Interviewer: What surface of the target does the binder cover?

Designer: The target is a bacterial addiction module antidote protein of the HigA family. The binder, a nanobody, lays its CDR3 loop across helices and loops that mix hydrophobic and acidic side chains. Every structure and binding verdict here comes from prediction, not measurement.

Interviewer: The target sequence is: MSKSSTTMPDNDQLPNPHPGEILLEEFLEPLALSQNALARAIDVPPRRINEIVMGKRAITADTDLRLARYFGMSEGFFLGLQADYDLMQRRRELGEQLERIAPRAA

The starting nanobody, numbered sequentially rather than by an antibody scheme, is: EVQLVESGGGVVQPGGSLRLSCAASGFTFSKYYMYWYRQAAGIERELIASISSDGSTYYVDSVKGRFTISRDNSENTMYLQMNSLRAEDTGLYYCARGFRRNIGLRSERLRELLYWGQGTLVTVSS

Predicted structure:
């Protein structure tokens, strides 16, 4: 078929934004909602929100349930974003090491 | 209110071409990534192409080289030029407003944040 194994567009790797960037840029900024106001609204310490937004803290199930309730998202939406981030980050770090693991025959 | 209106669908023979349009309103079009999805009967919608706010594009392998996504920010309109159409391209084509930055072109989770048009039907048959 195509012999170009890397002829995907120049940006052939998807960006891997931390879920905190998604929270900031797709939720807080468009709603003009401060981190402190969010923290008060979902009853968590403001430091938790700040660390998530800065990419220093993972979103946990507790945080997901609070955010999903407040923003009207499905439960697991934010936690899933965290899982997607972690998997992509680790896959990129592992590179070809994974291919050395033989799949178990069914 | 975010509104997306697709147009340009129709019936064509294999090998033919169509150009789809997506007219957008209710948001700052130039700041958002935009997507085309398609849905064949009995199948979930699938991403086929994306275009960033600055015009950078991405295509899935099944349409790469045949389809071209573009946008005109002055007209708040996105386009999909579809050439060399095949029977398997038959389906409903949806315009979607994505995100302010490039996050997850194929993430099923992020579909919950998308705004969708109503779709335009493309039928490729002899």
């Amino acid at each position: 078929m195509s012999k170009s194994s890397t002829t995907m567009p120049d940006n052939d790797q998807l960006p891997n934004p931390h879920p905190g960037e998604i929270l900031l840029e797709e939720f807080l900024e468009p709603l003009a909602l401060s981190q402190n106001a969010l923290a008060r609204a979902i009853d968590v310490p403001p430091r938790r929100i700040n660390e998530i937004v800065m990419g220093k803290r993972a979103i946990t199930a507790d945080t997901d349930l609070r955010l999903a309730r407040y923003f009207g998202m499905s439960e697991g939406f934010f936690l899933g974003l965290q899982a997607d981030y972690d998997l992509m980050q680790r896959r990129r770090e592992l590179g070809e090491q994974l291919e050395r693991i033989a799949p178990r025959a069914a | 209110e975010v509104q997306l209106v697709e147009s340009g669908g129709g019936v064509v023979q294999p090998g033919g071409s169509l150009r789809l349009s997506c007219a957008a309103s209710g948001f700052t079009f130039s700041k958002y990534y935009m997507y085309w999805y398609r849905q064949a009967a009995g199948i979930e919608r699938e991403l086929i192409a994306s275009i960033s706010s600055d015009g950078s594009t991405y295509y899935v392998d099944s349409v790469k080289g045949r389809f071209t996504i573009s946008r005109d920010n002055s007209e708040n309109t996105m386009y999909l030029q579809m050439n060399s159409l095949r029977a398997e391209d038959t389906g409903l084509y949806y315009c979607a407003r994505g995100f302010r930055r490039n996050i997850g072109l194929r993430s099923e989770r992020l579909r919950e944040l998308l705004y969708w048009g109503q779709g335009t039907l493309v039928t490729v048959s002899s």

Is changing the binder's tyrosine 58 to leucine and arginine 109 to threonine bad news?

Designer: Yes, predicted binding falls. Tyr58 in CDR2 has no stable contact, but Arg109 in CDR3 lies against the target's Gly80 and Leu81 and forms a salt bridge with its Asp84. The candidate has no reliable pose. Losing that charge may be why, though neither substitution is isolated.

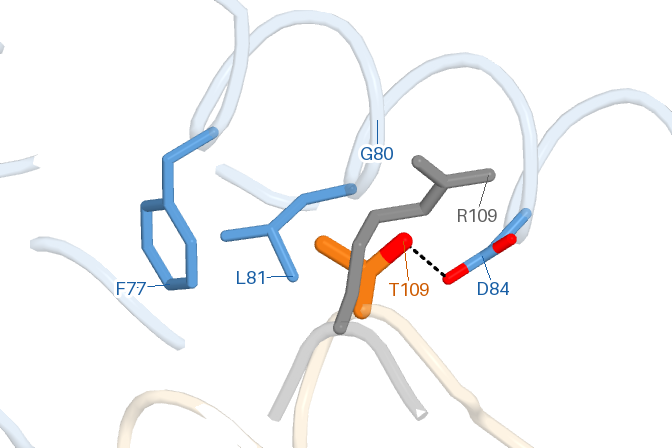
Arginine 109 to threonine near target Gly80, Leu81 and Asp84, with the old side chain gray, the new orange and the target blue. Throughout, dashed lines are the polar contacts of just the one model drawn; the text goes by what most predictions agree on, which may be fewer bonds.

Interviewer: What would you anticipate from arginine 101 to leucine with asparagine 102 to glycine, both in CDR3?

Designer: A predicted improvement, making this the current lead. Arg101 forms salt bridges with target Glu21 and Glu25. In a shifted pose, leucine nestles against those residues, Ile22 and Glu26, and its backbone hydrogen-bonds to Glu26. The glutamates' carbon stems may welcome a hydrophobic neighbor. Position 102 grazes target Pro15 either way.

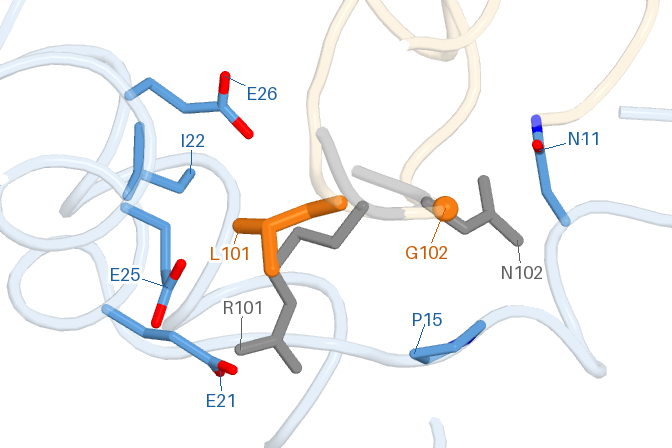
Arginine 101 to leucine and asparagine 102 to glycine, with target Pro15, Glu21, Ile22, Glu25 and Glu26.

Interviewer: Following arginine 100 to lysine and arginine 106 to serine, how does the candidate compare?

Designer: It is predicted to bind far worse. In the lead's CDR3, Arg100 pairs with target Glu25 and hydrogen-bonds to its backbone, while Arg106 meets target Leu14 and the Pro15 backbone. No dependable pose remains, and either substitution could be responsible.

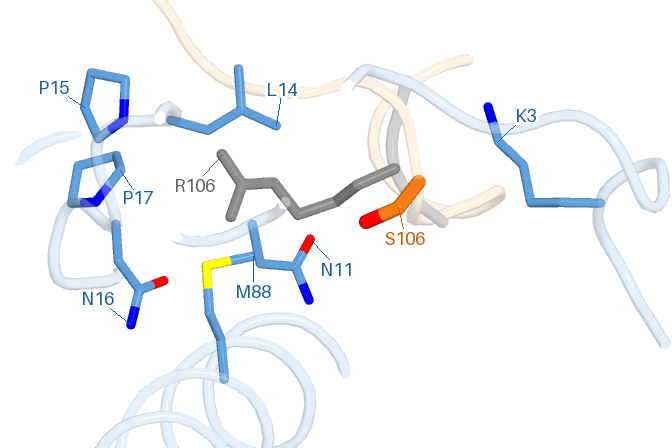
Arginine 106 to serine, with target Leu14, Pro15 and Pro17.

Interviewer: Is binding lower or higher after phenylalanine 99 to proline?

Designer: Lower, as modelled. Both residues only brush target Glu26, but contacts change elsewhere along CDR3. Proline's rigid backbone may reshape the loop.

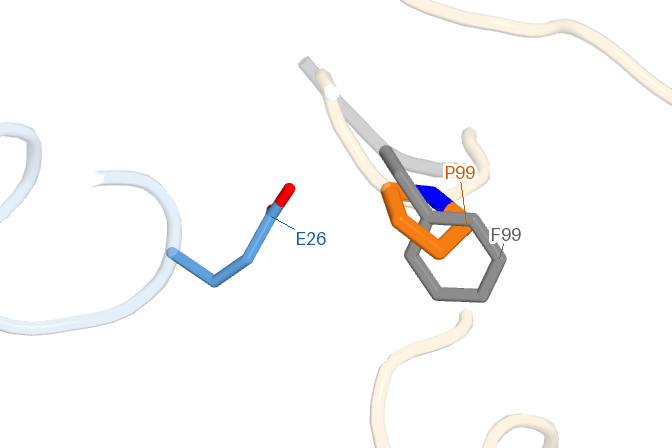
Phenylalanine 99 to proline, beside target Glu26.

Interviewer: Does binding get worse or better with leucine 101 to arginine?

Designer: Far worse, by prediction. Leucine's fit against target Ile22 and the surrounding glutamates gives way to no trustworthy pose. This lone reversal points to leucine as the source of the earlier gain.

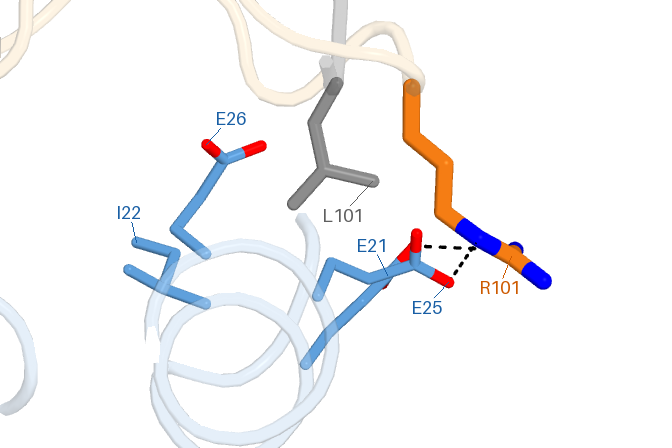
Leucine 101 to arginine, with target Glu21, Ile22, Glu25 and Glu26.

Interviewer: Is isoleucine 103 to leucine bad news?

Designer: No, it's good news for predicted binding, and this becomes the current lead. Isoleucine at this CDR3 position touches target Pro17; leucine also reaches Ile22, perhaps because it branches farther from the backbone. The gain comes although the binder's Arg106 and Arg109 lose packing against target Leu14 and Asp84, respectively.

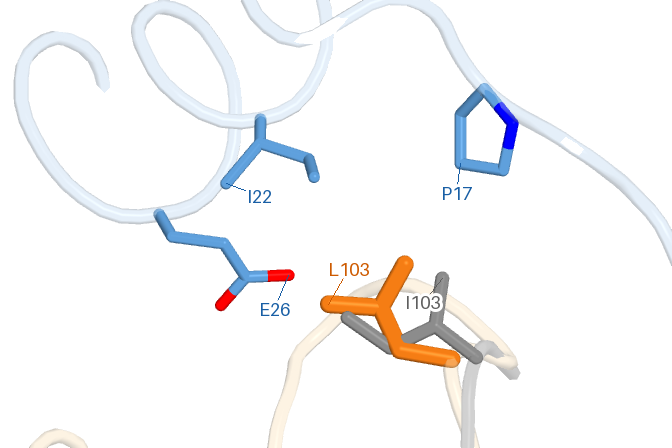
Isoleucine 103 to leucine, with target Pro17 and Ile22.

Interviewer: What would you expect from phenylalanine 99 to proline on this lead?

Designer: A computed decline. Contact with target Glu26 stays marginal, the pose moves, and the binder's Arg109 gains a hydrogen bond to the target's Gly80 backbone. These contacts don't explain the loss; loop shape might.

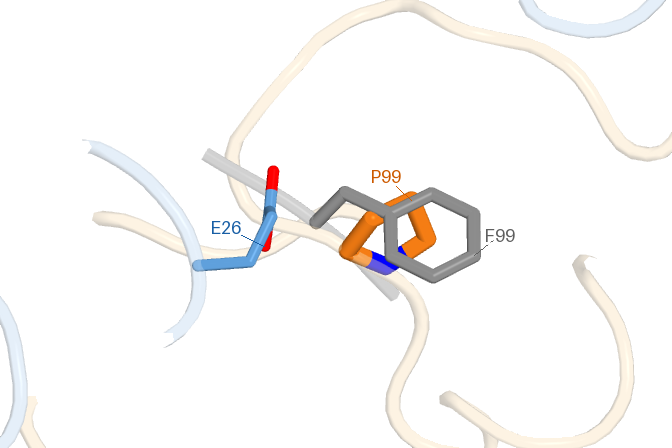
Phenylalanine 99 to proline, with target Glu26.

Interviewer: And how does leucine 101 to arginine compare with this lead?

Designer: Predicted binding is far worse again. Leucine rests against target Glu21, Ile22 and Glu25, whereas the arginine candidate cannot be placed reliably. Opposite charge apparently cannot replace that fit.

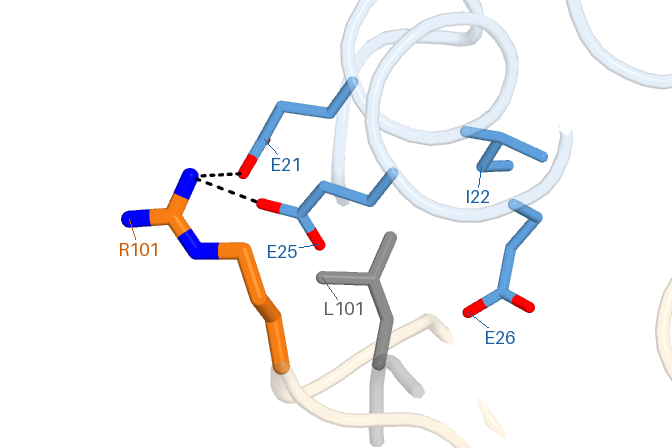
Leucine 101 to arginine, beside target Glu21, Ile22 and Glu25.

Interviewer: Is binding lower or higher with leucine 101 to threonine and arginine 106 to tyrosine?

Designer: Much lower in the prediction, with no convincing pose. Arg106 only skims target Pro15 through Pro17 in the lead, so I suspect small, polar threonine fails to replace leucine's packing. Tyrosine could also contribute.

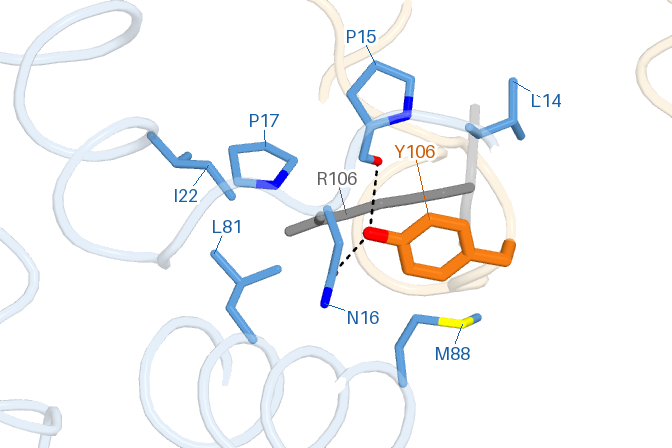
Arginine 106 to tyrosine, with target Pro15, Asn16 and Pro17.

Interviewer: Does glutamate 112 to tyrosine make binding worse or better?

Designer: Far worse, as computed. Late in CDR3, Glu112 lies against target Met73, Ser74 and Phe77, hydrogen-bonding to both the backbone and side chain of Ser74. Bulky tyrosine probably cannot reproduce that arrangement, and its pose is unresolved.

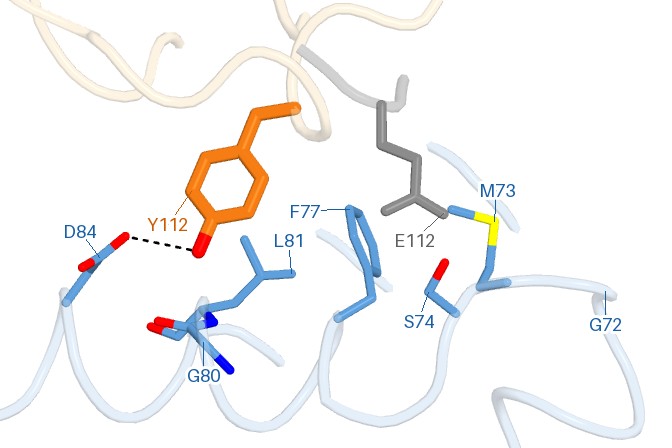
Glutamate 112 to tyrosine, with target Met73, Ser74 and Phe77.

Interviewer: Is glutamate 112 to glycine bad news?

Designer: Yes, modelled binding weakens. Without a side chain, the position loses its bonds to target Ser74 and keeps no lasting contact, and the binder shifts.

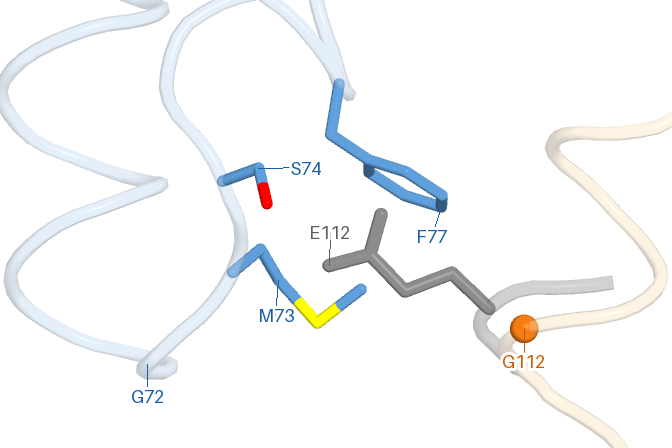
Glutamate 112 to glycine, with target Met73, Ser74 and Phe77.

Interviewer: What do you anticipate from leucine 105 to glutamine together with glutamate 112 to glycine?

Designer: A large predicted decline. The bonds to target Ser74 vanish again and the pose changes. Leu105 in CDR3 has no stable contact, and glutamine merely grazes target Leu14. Since glycine alone costs less, glutamine seems to add harm that its contacts don't explain.

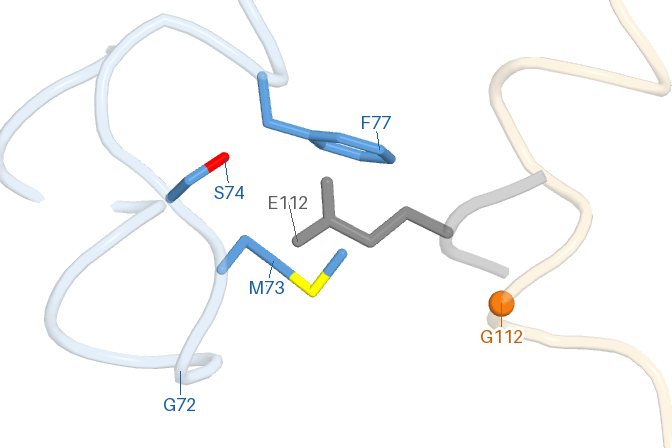
Glutamate 112 to glycine, beside target Gly72, Met73, Ser74 and Phe77.

Interviewer: How does glutamate 112 to phenylalanine compare with the current lead?

Designer: It is expected to bind far worse. In an altered pose, the ring meets target Phe77 but loses Met73 and Ser74. Hydrophobic contact seems a poor exchange for those hydrogen bonds.

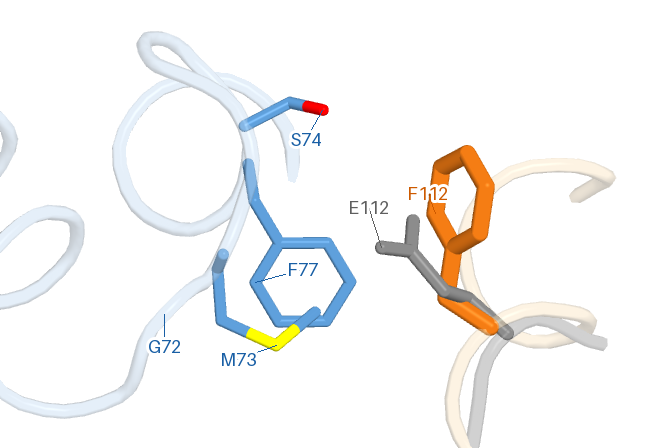
Glutamate 112 to phenylalanine, with target Met73, Ser74 and Phe77.

Interviewer: Is binding lower or higher after arginine 111 to lysine?

Designer: Neither; the prediction is essentially unchanged, and the lead stays. Although this position is in CDR3, neither side chain holds a contact with the target.

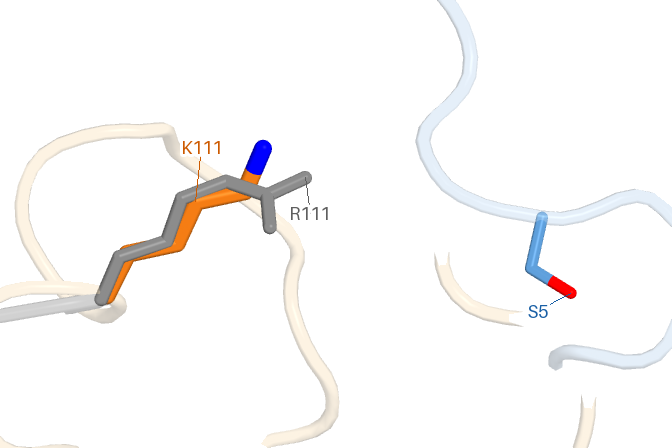
Arginine 111 to lysine, with target Ser5.

Interviewer: Is it worse or better with arginine 111 to leucine?

Designer: Neither, as modelled, so this isn't kept. The pose moves, but leucine also has no steady partner, suggesting that the charge here matters little.

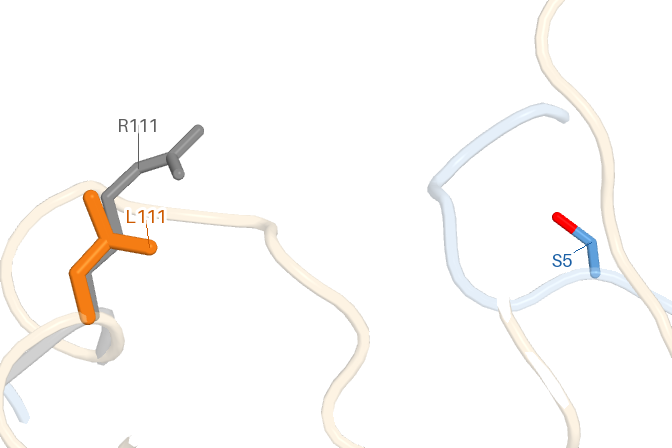
Arginine 111 to leucine, with target Ser5.

Interviewer: Is leucine 101 to proline with glutamate 112 to glutamine bad news?

Designer: Yes, predicted binding drops sharply, with no credible pose. Proline lacks the backbone hydrogen that Leu101 probably donates to target Glu26, and neutral glutamine may hold target Ser74 less well. Their effects cannot be separated.

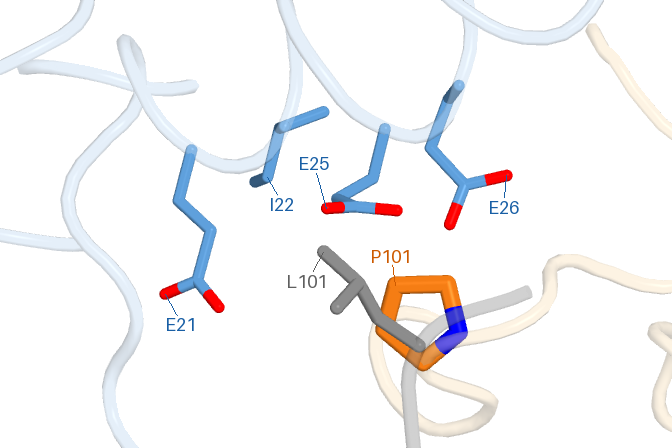
Leucine 101 to proline, laid onto the earlier design's pose, with target Glu21, Ile22, Glu25 and Glu26.

Interviewer: What would you expect from glycine 102 to asparagine?

Designer: A predicted improvement, giving a new lead. Glycine only brushes target Pro15, while the restored asparagine settles against it, plausibly supplying the gain. A successful pair of substitutions can thus include one worth undoing.

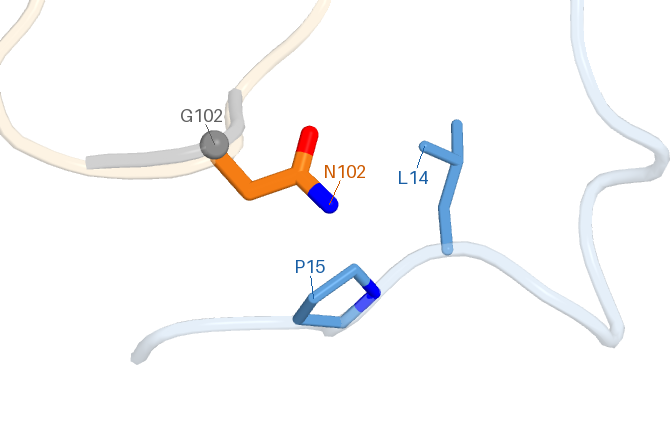
Glycine 102 to asparagine, with target Leu14 and Pro15.

Interviewer: Which candidate ranks best overall?

Designer: That one, with this sequence: EVQLVESGGGVVQPGGSLRLSCAASGFTFSKYYMYWYRQAAGIERELIASISSDGSTYYVDSVKGRFTISRDNSENTMYLQMNSLRAEDTGLYYCARGFRLNLGLRSERLRELLYWGQGTLVTVSS

It differs from the start by arginine 101 to leucine and isoleucine 103 to leucine. Its predicted binding is far better, though confidence in the modelled interface is moderate.

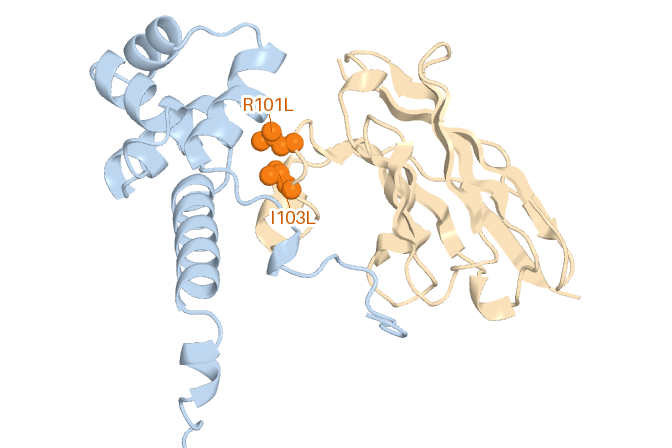
The final complex, target pale blue and binder pale orange, with the substituted Leu101 and Leu103 side chains as orange spheres.

Interviewer: So what does this target want from a binder?

Designer: The predictions favor leucines at binder positions 101 and 103, covering target Pro17 and Ile22, and asparagine at 102 against target Pro15. They also favor glutamate at 112, hydrogen-bonded to target Ser74. The binder's Arg100 and Arg109 pair with target Glu25 and Asp84, though neither is varied alone. Its Leu113, never varied, lies against target Phe27, Met73 and Phe77.

Position 111 tolerates lysine or leucine. The predictions argue against proline at 99, glycine or an aromatic ring at 112, and arginine at 101, however inviting the target's nearby glutamates look.